# Nanobody mutations against the VapC endonuclease

Target, the gammaproteobacterial tRNA(fMet)-specific endonuclease VapC: MIAVDTNVLLRYLLEPIDARNPAWQATAAVETIHSADTVFLSDIVLAETEWVLETAFELNKAEIHRALKQLTCNTRFYFEDWNALQCALMDYNEYANVDFSDCLIARRANSKGAKTLYSFESRKKLGALPVVTTLVKP

Starting nanobody (VHH): EVQLVESGGGLVQAGGSLRLSCAASGSISNIFFMGWYRQAPGKQRVVVASISTDGFIIYSNSVKGRFTISRDNAKNTVYLQMNSLKPEDTAVYYCWLLFRGGRKYWGQGTQVTVSS

The predicted pose of the binder on its target:
């Protein structure tokens, strides 16, 4: 089993848009991942991938969901908590006003036995999730 | 606190060149990506270019081949070399940061005006 960081994963997922990115880096990322039986992707790498896809690539929520879901369909990849990840992707797809990384925070906490995740996010945003409780003014 | 200082904007004739810089200071540990957005009059802010700490570069198609992004990690500074400038490149150019924690910051912007 090997692990890759976010920038190796991004090169694997996304072809260089500009010829000034060395092609050898994309080739190296693909060869490294394909040569391994199992490649570990941490939750931190998944959250960073979401942030880069949104900010640097200007992908919308549906496009980001598709990219992350496709990662889970590749049998080479090993994740920290498969069930929490699938629940987080389902919540991300179902609720319009949530980020994937926040959904993952909530579902990972629930998977570890937390009854609820407290958040300042409104009930129309992250607080819409059944595993989240919004903190409000008394 | 995060502070971003853009410089290098100005007025230039079509076909000319400018070099923008943006220096980050303050609470700037864990910078992941730095980049540039631009906003033309009456339009939405759009991505121009971005670069990661290990040199992964992304350009918009409109500037590909004409602009070059680079960064100096020791100085936490990002540069945009803009060549073969067109009137369509006229905009306010904003520096931005993305931290590994997911937080984003924008600068105040620097005006670039390309006369025909």
């Amino acid at each position: 089993m090997i692990a890759v960081d976010t920038n190796v994963l991004l090169r694997y997922l996304l072809e260089p848009i500009d010829a000034r990115n060395p092609a050898w880096q994309a080739t190296a990322a693909v060869e490294t991942i394909h040569s391994a039986d199992t490649v570990f992707l941490s939750d931190i790498v998944l959250a960073e991938t979401e942030w880069v896809l949104e900010t640097a690539f200007e992908l919308n929520k549906a496009e980001i969901h598709r990219a992350l879901k496709q990662l889970t369909c590749n049998t080479r990849f090993y994740f920290e908590d498969w069930n929490a990840l699938q629940c987080a992707l389902m919540d991300y797809n179902e609720y319009a006003n949530v980020d994937f990384s926040d959904c993952l925070i909530a579902r990972r906490a629930n998977s570890k036995g937390a009854k609820t995740l407290y958040s300042f996010e409104s009930r129309k945003k992250l607080g819409a999730l059944p595993v989240v409780t919004t903190l409000v003014k008394p | 606190e995060v502070q971003l200082v853009e410089s290098g904007g100005g007025l230039v004739q079509a076909g000319g060149s400018l070099r923008l810089s943006c220096a980050a200071s303050g609470s700037i540990s864990n910078i992941f990506f730095m980049g540039w957005y631009r906003q033309a009059p009456g339009k939405q802010r759009v991505v121009v270019a971005s670069i990661s700490t290990d040199g992964f570069i992304i350009y918009s198609n409109s500037v590909k081949g004409r602009f070059t992004i680079s960064r100096d990690n020791a100085k936490n500074t990002v540069y945009l070399q803009m060549n073969s400038l067109k009137p369509e490149d006229t905009a306010v150019y904003y520096c931005w940061l993305l931290f590994r924690g997911g937080r984003k910051y924008w600068g105040q912007g620097t005006q670039v005006t390309v006369s025909s």

The site on VapC was mostly helical, with a nonpolar patch (Leu10, Trp51, Val52, Ala56, Phe57) among polar residues (Asn7, Arg11, Glu48, Glu54, Thr55) and loop residues such as Asp18 and Arg20. Both chains are numbered sequentially, without an antibody numbering scheme.

All structures and binding outcomes were computed, not measured. Each trial mutated the parent, the best binder up to that point.

## Trial 1: p.Trp96Thr

Binder Trp96, in CDR3, rested against target Thr55 and Ala56. In the p.Trp96Thr variant, the predicted interaction was greatly weakened, and the parent was kept. No reliable complex emerged, suggesting that a small threonine could not replace the indole's broad surface.

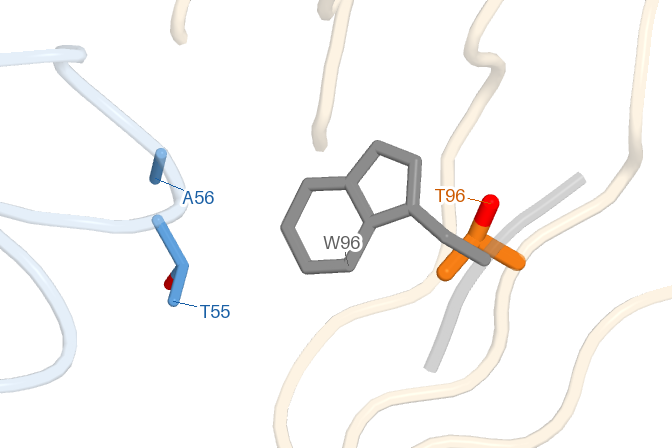
The p.Trp96Thr mutation beside target Thr55 and Ala56, with the old side chain gray, the new one orange and target residues blue. The close-ups each come from a single predicted structure, whose polar contacts are dashed; the text goes by what most predictions agree on, which may be fewer bonds.

## Trial 2: p.Leu98Ile

Binder Leu98, in CDR3, lay against target Trp51 and Val52. Isoleucine here gave what was likely a poorer binder than the parent, and was dropped. Ile98 met only target Thr55, and binder Phe33, Phe56 and Tyr59 also lost contacts. Branching nearer the backbone probably fitted this patch less well.

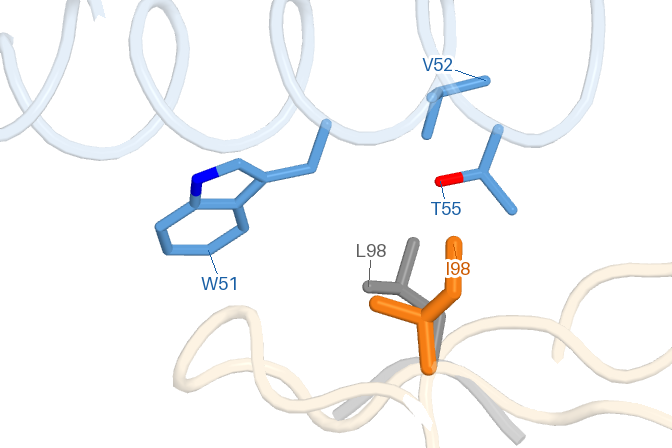
The p.Leu98Ile mutation with target Trp51, Val52 and Thr55.

## Trial 3: p.Phe99Arg + p.Gly101Ser + p.Gly102Ala

These three CDR3 residues only grazed target Trp51. With the mutations, the binder was predicted to hold the target more loosely, so the parent stayed. Binder Ala102 settled against Trp51, Ser101 still skimmed it, and Arg99 found no lasting partner. These contacts did not explain the decline, though replacing glycines may have constrained the loop.

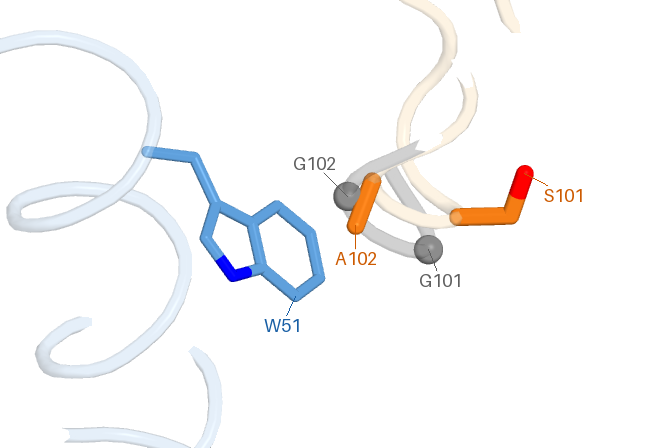
The p.Gly101Ser and p.Gly102Ala mutations near target Trp51.

## Trial 4: p.Phe32Leu + p.Phe33Trp + p.Tyr59Trp

In the binder's CDR1, Phe32 touched target Thr6, Glu48 and Val52, and Phe33 touched Val52 and Ala56. CDR2's Tyr59 leaned on target Asp18 and Arg20. In this variant, the predicted interaction was strengthened, and it became the parent.

Binder Trp33 extended its contacts to target Leu10 and Phe57 and hydrogen-bonded to Asn7, while binder Asp54 lost its own bond to Asn7. Trp59 added a hydrogen bond to target Asp18, and Leu32 gave up target Thr6. An indole offers both nonpolar area and an NH donor, which plausibly suited this mixed surface, but no mutation could be credited alone.

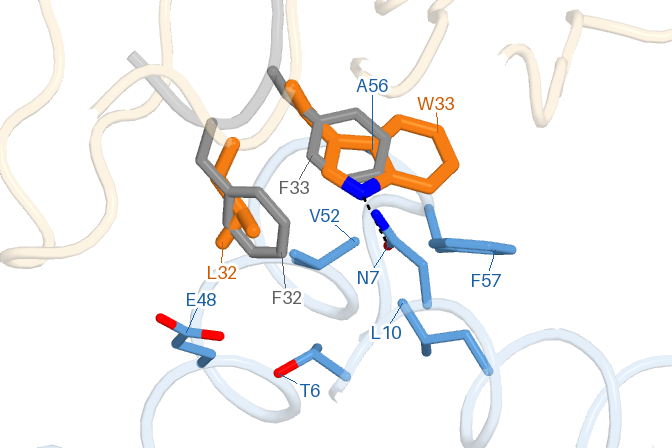
The p.Phe32Leu and p.Phe33Trp mutations among target Asn7, Leu10, Glu48, Val52, Ala56 and Phe57.

## Trial 5: p.Trp33Val + p.Asp54Glu + p.Arg100Leu

Binder Trp33 covered the nonpolar patch, while Asp54 (CDR2) and Arg100 (CDR3) formed salt bridges with target Arg11 and Glu48, respectively. The combination was likely a far poorer binder than the parent and was set aside. It yielded no dependable structure. Lost bulk, a longer acid or a missing positive charge could each have contributed.

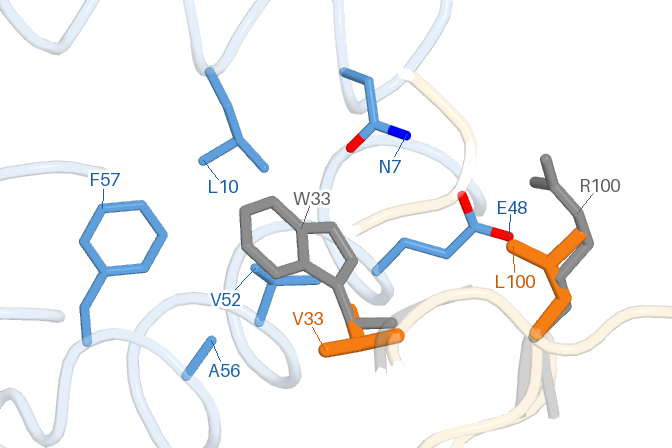
The p.Trp33Val and p.Arg100Leu mutations, overlaid on the parent's pose, with target Asn7, Leu10, Glu48, Val52, Ala56 and Phe57.

## Trial 6: p.Asp54Gly

Binder Asp54 touched target Asn7 and held Arg11 through a salt bridge and a backbone hydrogen bond. With glycine there, the binder was expected to bind far more loosely, and the parent remained. No bound arrangement could be trusted, pointing to the carboxylate as a likely anchor.

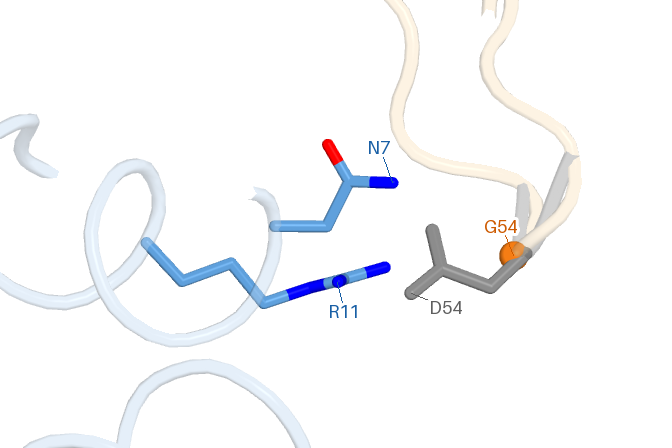
The p.Asp54Gly mutation, overlaid on the parent's pose, with target Asn7 and Arg11.

## Trial 7: p.Trp59His

Binder Trp59 lay against target Asp18 and Arg20 and hydrogen-bonded to Asp18. In the p.Trp59His variant, the modelled interaction was strengthened, making it the new parent.

His59 bonded to target Asp18 through both side chain and backbone. Binder Ser50 gained a hydrogen bond to the target's Ala56 backbone and binder Thr68 leaned onto Arg20, although binder Tyr37 lost its bond to the target's Thr55 backbone. The smaller polar ring probably let CDR2 sit closer to the target loop.

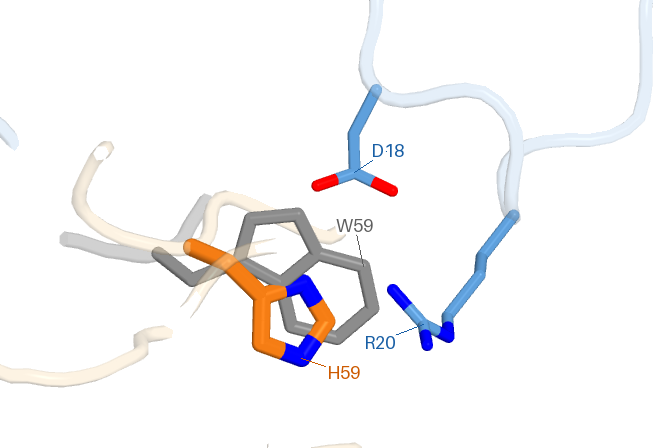
The p.Trp59His mutation with target Asp18 and Arg20.

## Trial 8: p.Trp33Phe + p.His59Tyr + p.Arg103Glu

Binder Trp33 linked target Asn7 to the nonpolar patch, His59 bonded to target Asp18, and CDR3's Arg103 had no persistent partner. Together, the mutations likely made a much poorer binder than the parent, which was retained.

Binder Phe33 missed target Asn7 and Phe57, Tyr59 touched Asp18 and Arg20 without hydrogen bonding, and Glu103 stayed unengaged. Losing the bonds at 33 and 59 may have outweighed others regained elsewhere, although the charge reversal could not be excluded.

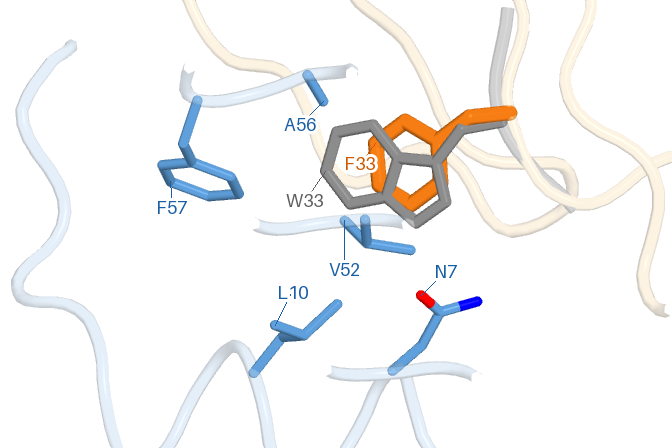
The p.Trp33Phe mutation with target Asn7, Leu10, Val52, Ala56 and Phe57.

## Trial 9: p.Leu98Val

In this parent, binder Leu98 touched target Trp51, Val52 and Thr55. With valine, the binder was predicted to bind more loosely, so leucine stayed. Like isoleucine, Val98 reached only Thr55, suggesting that leucine's more distant branch point was what carried it to Trp51 and Val52.

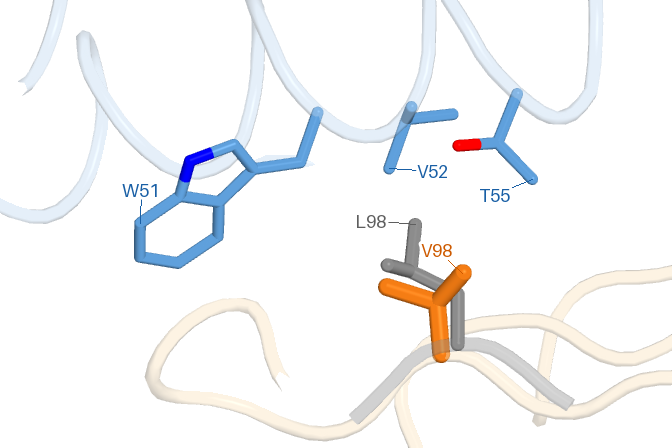
The p.Leu98Val mutation with target Trp51, Val52 and Thr55.

## Trial 10: p.Trp33Phe + p.Asp54Ala + p.His59Tyr

Binder Trp33, Asp54 and His59 made polar contacts with target Asn7, Arg11 and Asp18, respectively. In this variant, the computed interaction was sharply weakened, and the parent stood. Binder Phe33 kept only target Val52 and Ala56, Ala54 merely brushed Asn7 and Gln25, and Tyr59 touched Asp18 without bonding. The combined loss of polar anchors was a plausible cause.

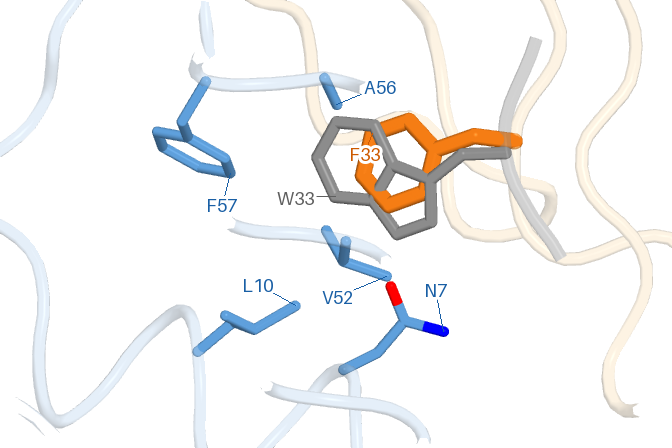
The p.Trp33Phe mutation beside target Asn7, Leu10, Val52, Ala56 and Phe57.

## Trial 11: p.Leu32Asn + p.Ser50Trp + p.His59Asp

Binder Leu32 touched target Glu48 and Val52, CDR2's Ser50 bonded to the target's Ala56 backbone, and His59 held target Asp18. The resulting design was likely a far poorer binder than the parent and was not kept.

Binder Asn32 hydrogen-bonded to target Asn7 and Glu48, and Asp59 traded Asp18 for a salt bridge with Arg20. However, Trp50 touched target Ala56 without bonding, and binder Trp33 lost Leu10, Ala56 and Phe57. The new polar links apparently did not repay the lost packing, perhaps crowded out by Trp50.

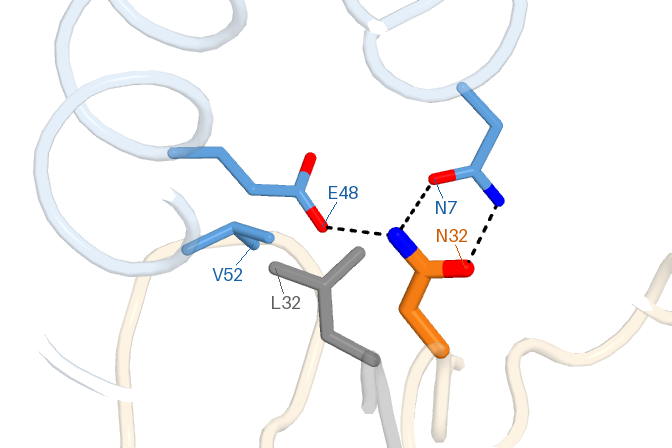
The p.Leu32Asn mutation with target Asn7, Glu48 and Val52.

## Trial 12: p.Trp33Met

Binder Trp33 bonded to target Asn7 and covered Leu10, Val52, Ala56 and Phe57. With methionine, the binder was expected to bind more loosely, so tryptophan was retained. Met33 kept only Val52, while binder Ser50 lost target Ala56 and binder Phe56 lost Leu10. This single mutation suggested that the rigid indole also supported its neighbors' contacts.

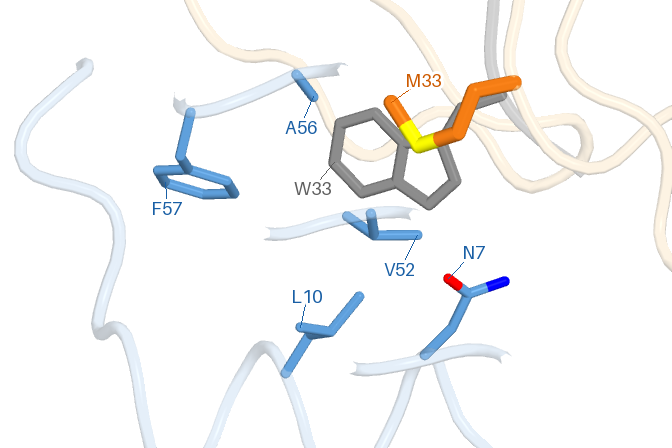
The p.Trp33Met mutation with target Asn7, Leu10, Val52, Ala56 and Phe57.

## Trial 13: p.Ser50Val

Binder Ser50 sat against target Ala56 and hydrogen-bonded to its backbone. In the p.Ser50Val variant, the predicted interaction was greatly weakened, and the parent was kept. Val50 still touched Ala56 but had no hydroxyl to bond with. Binder Trp33 lost target Asn7 and Leu10, and Leu32 lost Val52. As with Trp50, added bulk here seemed to disturb CDR1.

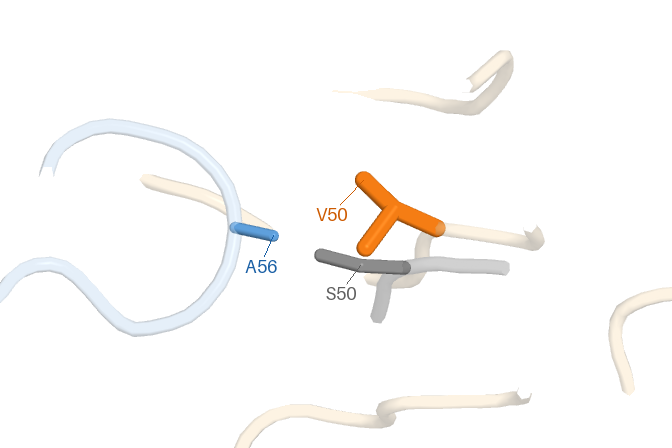
The p.Ser50Val mutation beside target Ala56.

## Trial 14: p.Leu32Val + p.Trp33Phe + p.His59Tyr

Binder Leu32 and Trp33 shared target Val52, Leu32 also met Glu48, and His59 bonded to Asp18. The triple mutant was likely a much poorer binder than the parent and was discarded. Binder Val32 scarcely reached target Glu48, Phe33 held only Val52 and Ala56, and Tyr59 made no hydrogen bond. Thinner CDR1 coverage and the looser Asp18 contact may both have mattered.

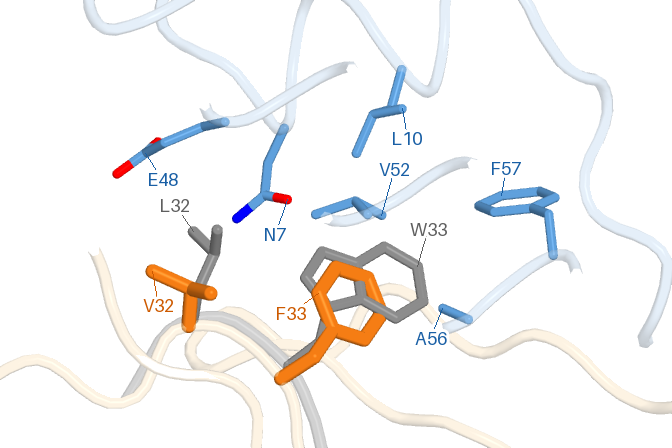
The p.Leu32Val and p.Trp33Phe mutations with target Asn7, Leu10, Glu48, Val52, Ala56 and Phe57.

## Trial 15: p.Asp54Asn

Binder Asp54 touched target Asn7 and paired with Arg11. With asparagine, the binder was predicted to bind far more loosely, and the parent stayed. Asn54 hydrogen-bonded to target Asn7 and Gln25 but left Arg11, and binder His59 lost its backbone bond to Asp18. Since the amide nearly matches aspartate in size, the missing charge was the likely cause.

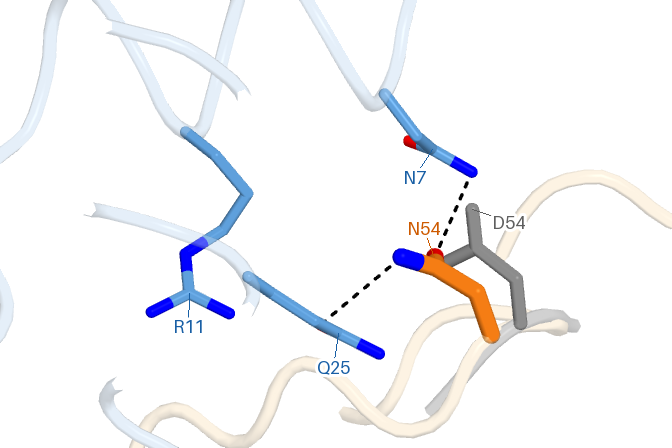
The p.Asp54Asn mutation with target Asn7, Arg11 and Gln25.

## The final design

The best design came from trial 7 and differed from the start by p.Phe32Leu + p.Phe33Trp + p.Tyr59His. It was predicted to bind far better, through a confidently modelled interface.

Final sequence: EVQLVESGGGLVQAGGSLRLSCAASGSISNILWMGWYRQAPGKQRVVVASISTDGFIIHSNSVKGRFTISRDNAKNTVYLQMNSLKPEDTAVYYCWLLFRGGRKYWGQGTQVTVSS

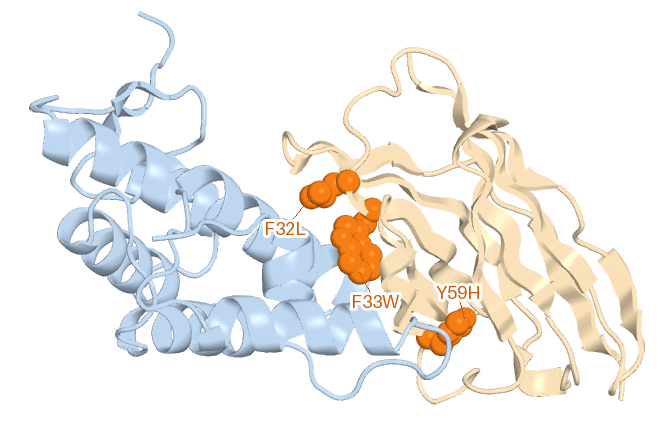
The final complex, with the target pale blue, the binder pale orange and side chains differing from the start as orange spheres.

## What VapC wants from a binder

The predictions favored large nonpolar side chains over the target's helices: tryptophan at binder position 33 to span Leu10, Val52, Ala56 and Phe57 while bonding to Asn7, tryptophan at 96 over Thr55 and Ala56, and leucine at 98 against Trp51 and Val52. Around these, they favored binder Asp54 facing target Arg11, His59 bonding to target Asp18, and a small Ser50 at the target's Ala56 backbone. Binder Leu32 and the salt bridges from Arg100 and Lys104 to target Glu48 and Glu54 also contributed contacts, but were never tested alone.

The predictions disfavored smaller residues at binder positions 33 and 96, β-branching at 98, extra bulk at 50 and loss of the charge at 54. New hydrogen bonds elsewhere did not make up for losing these features.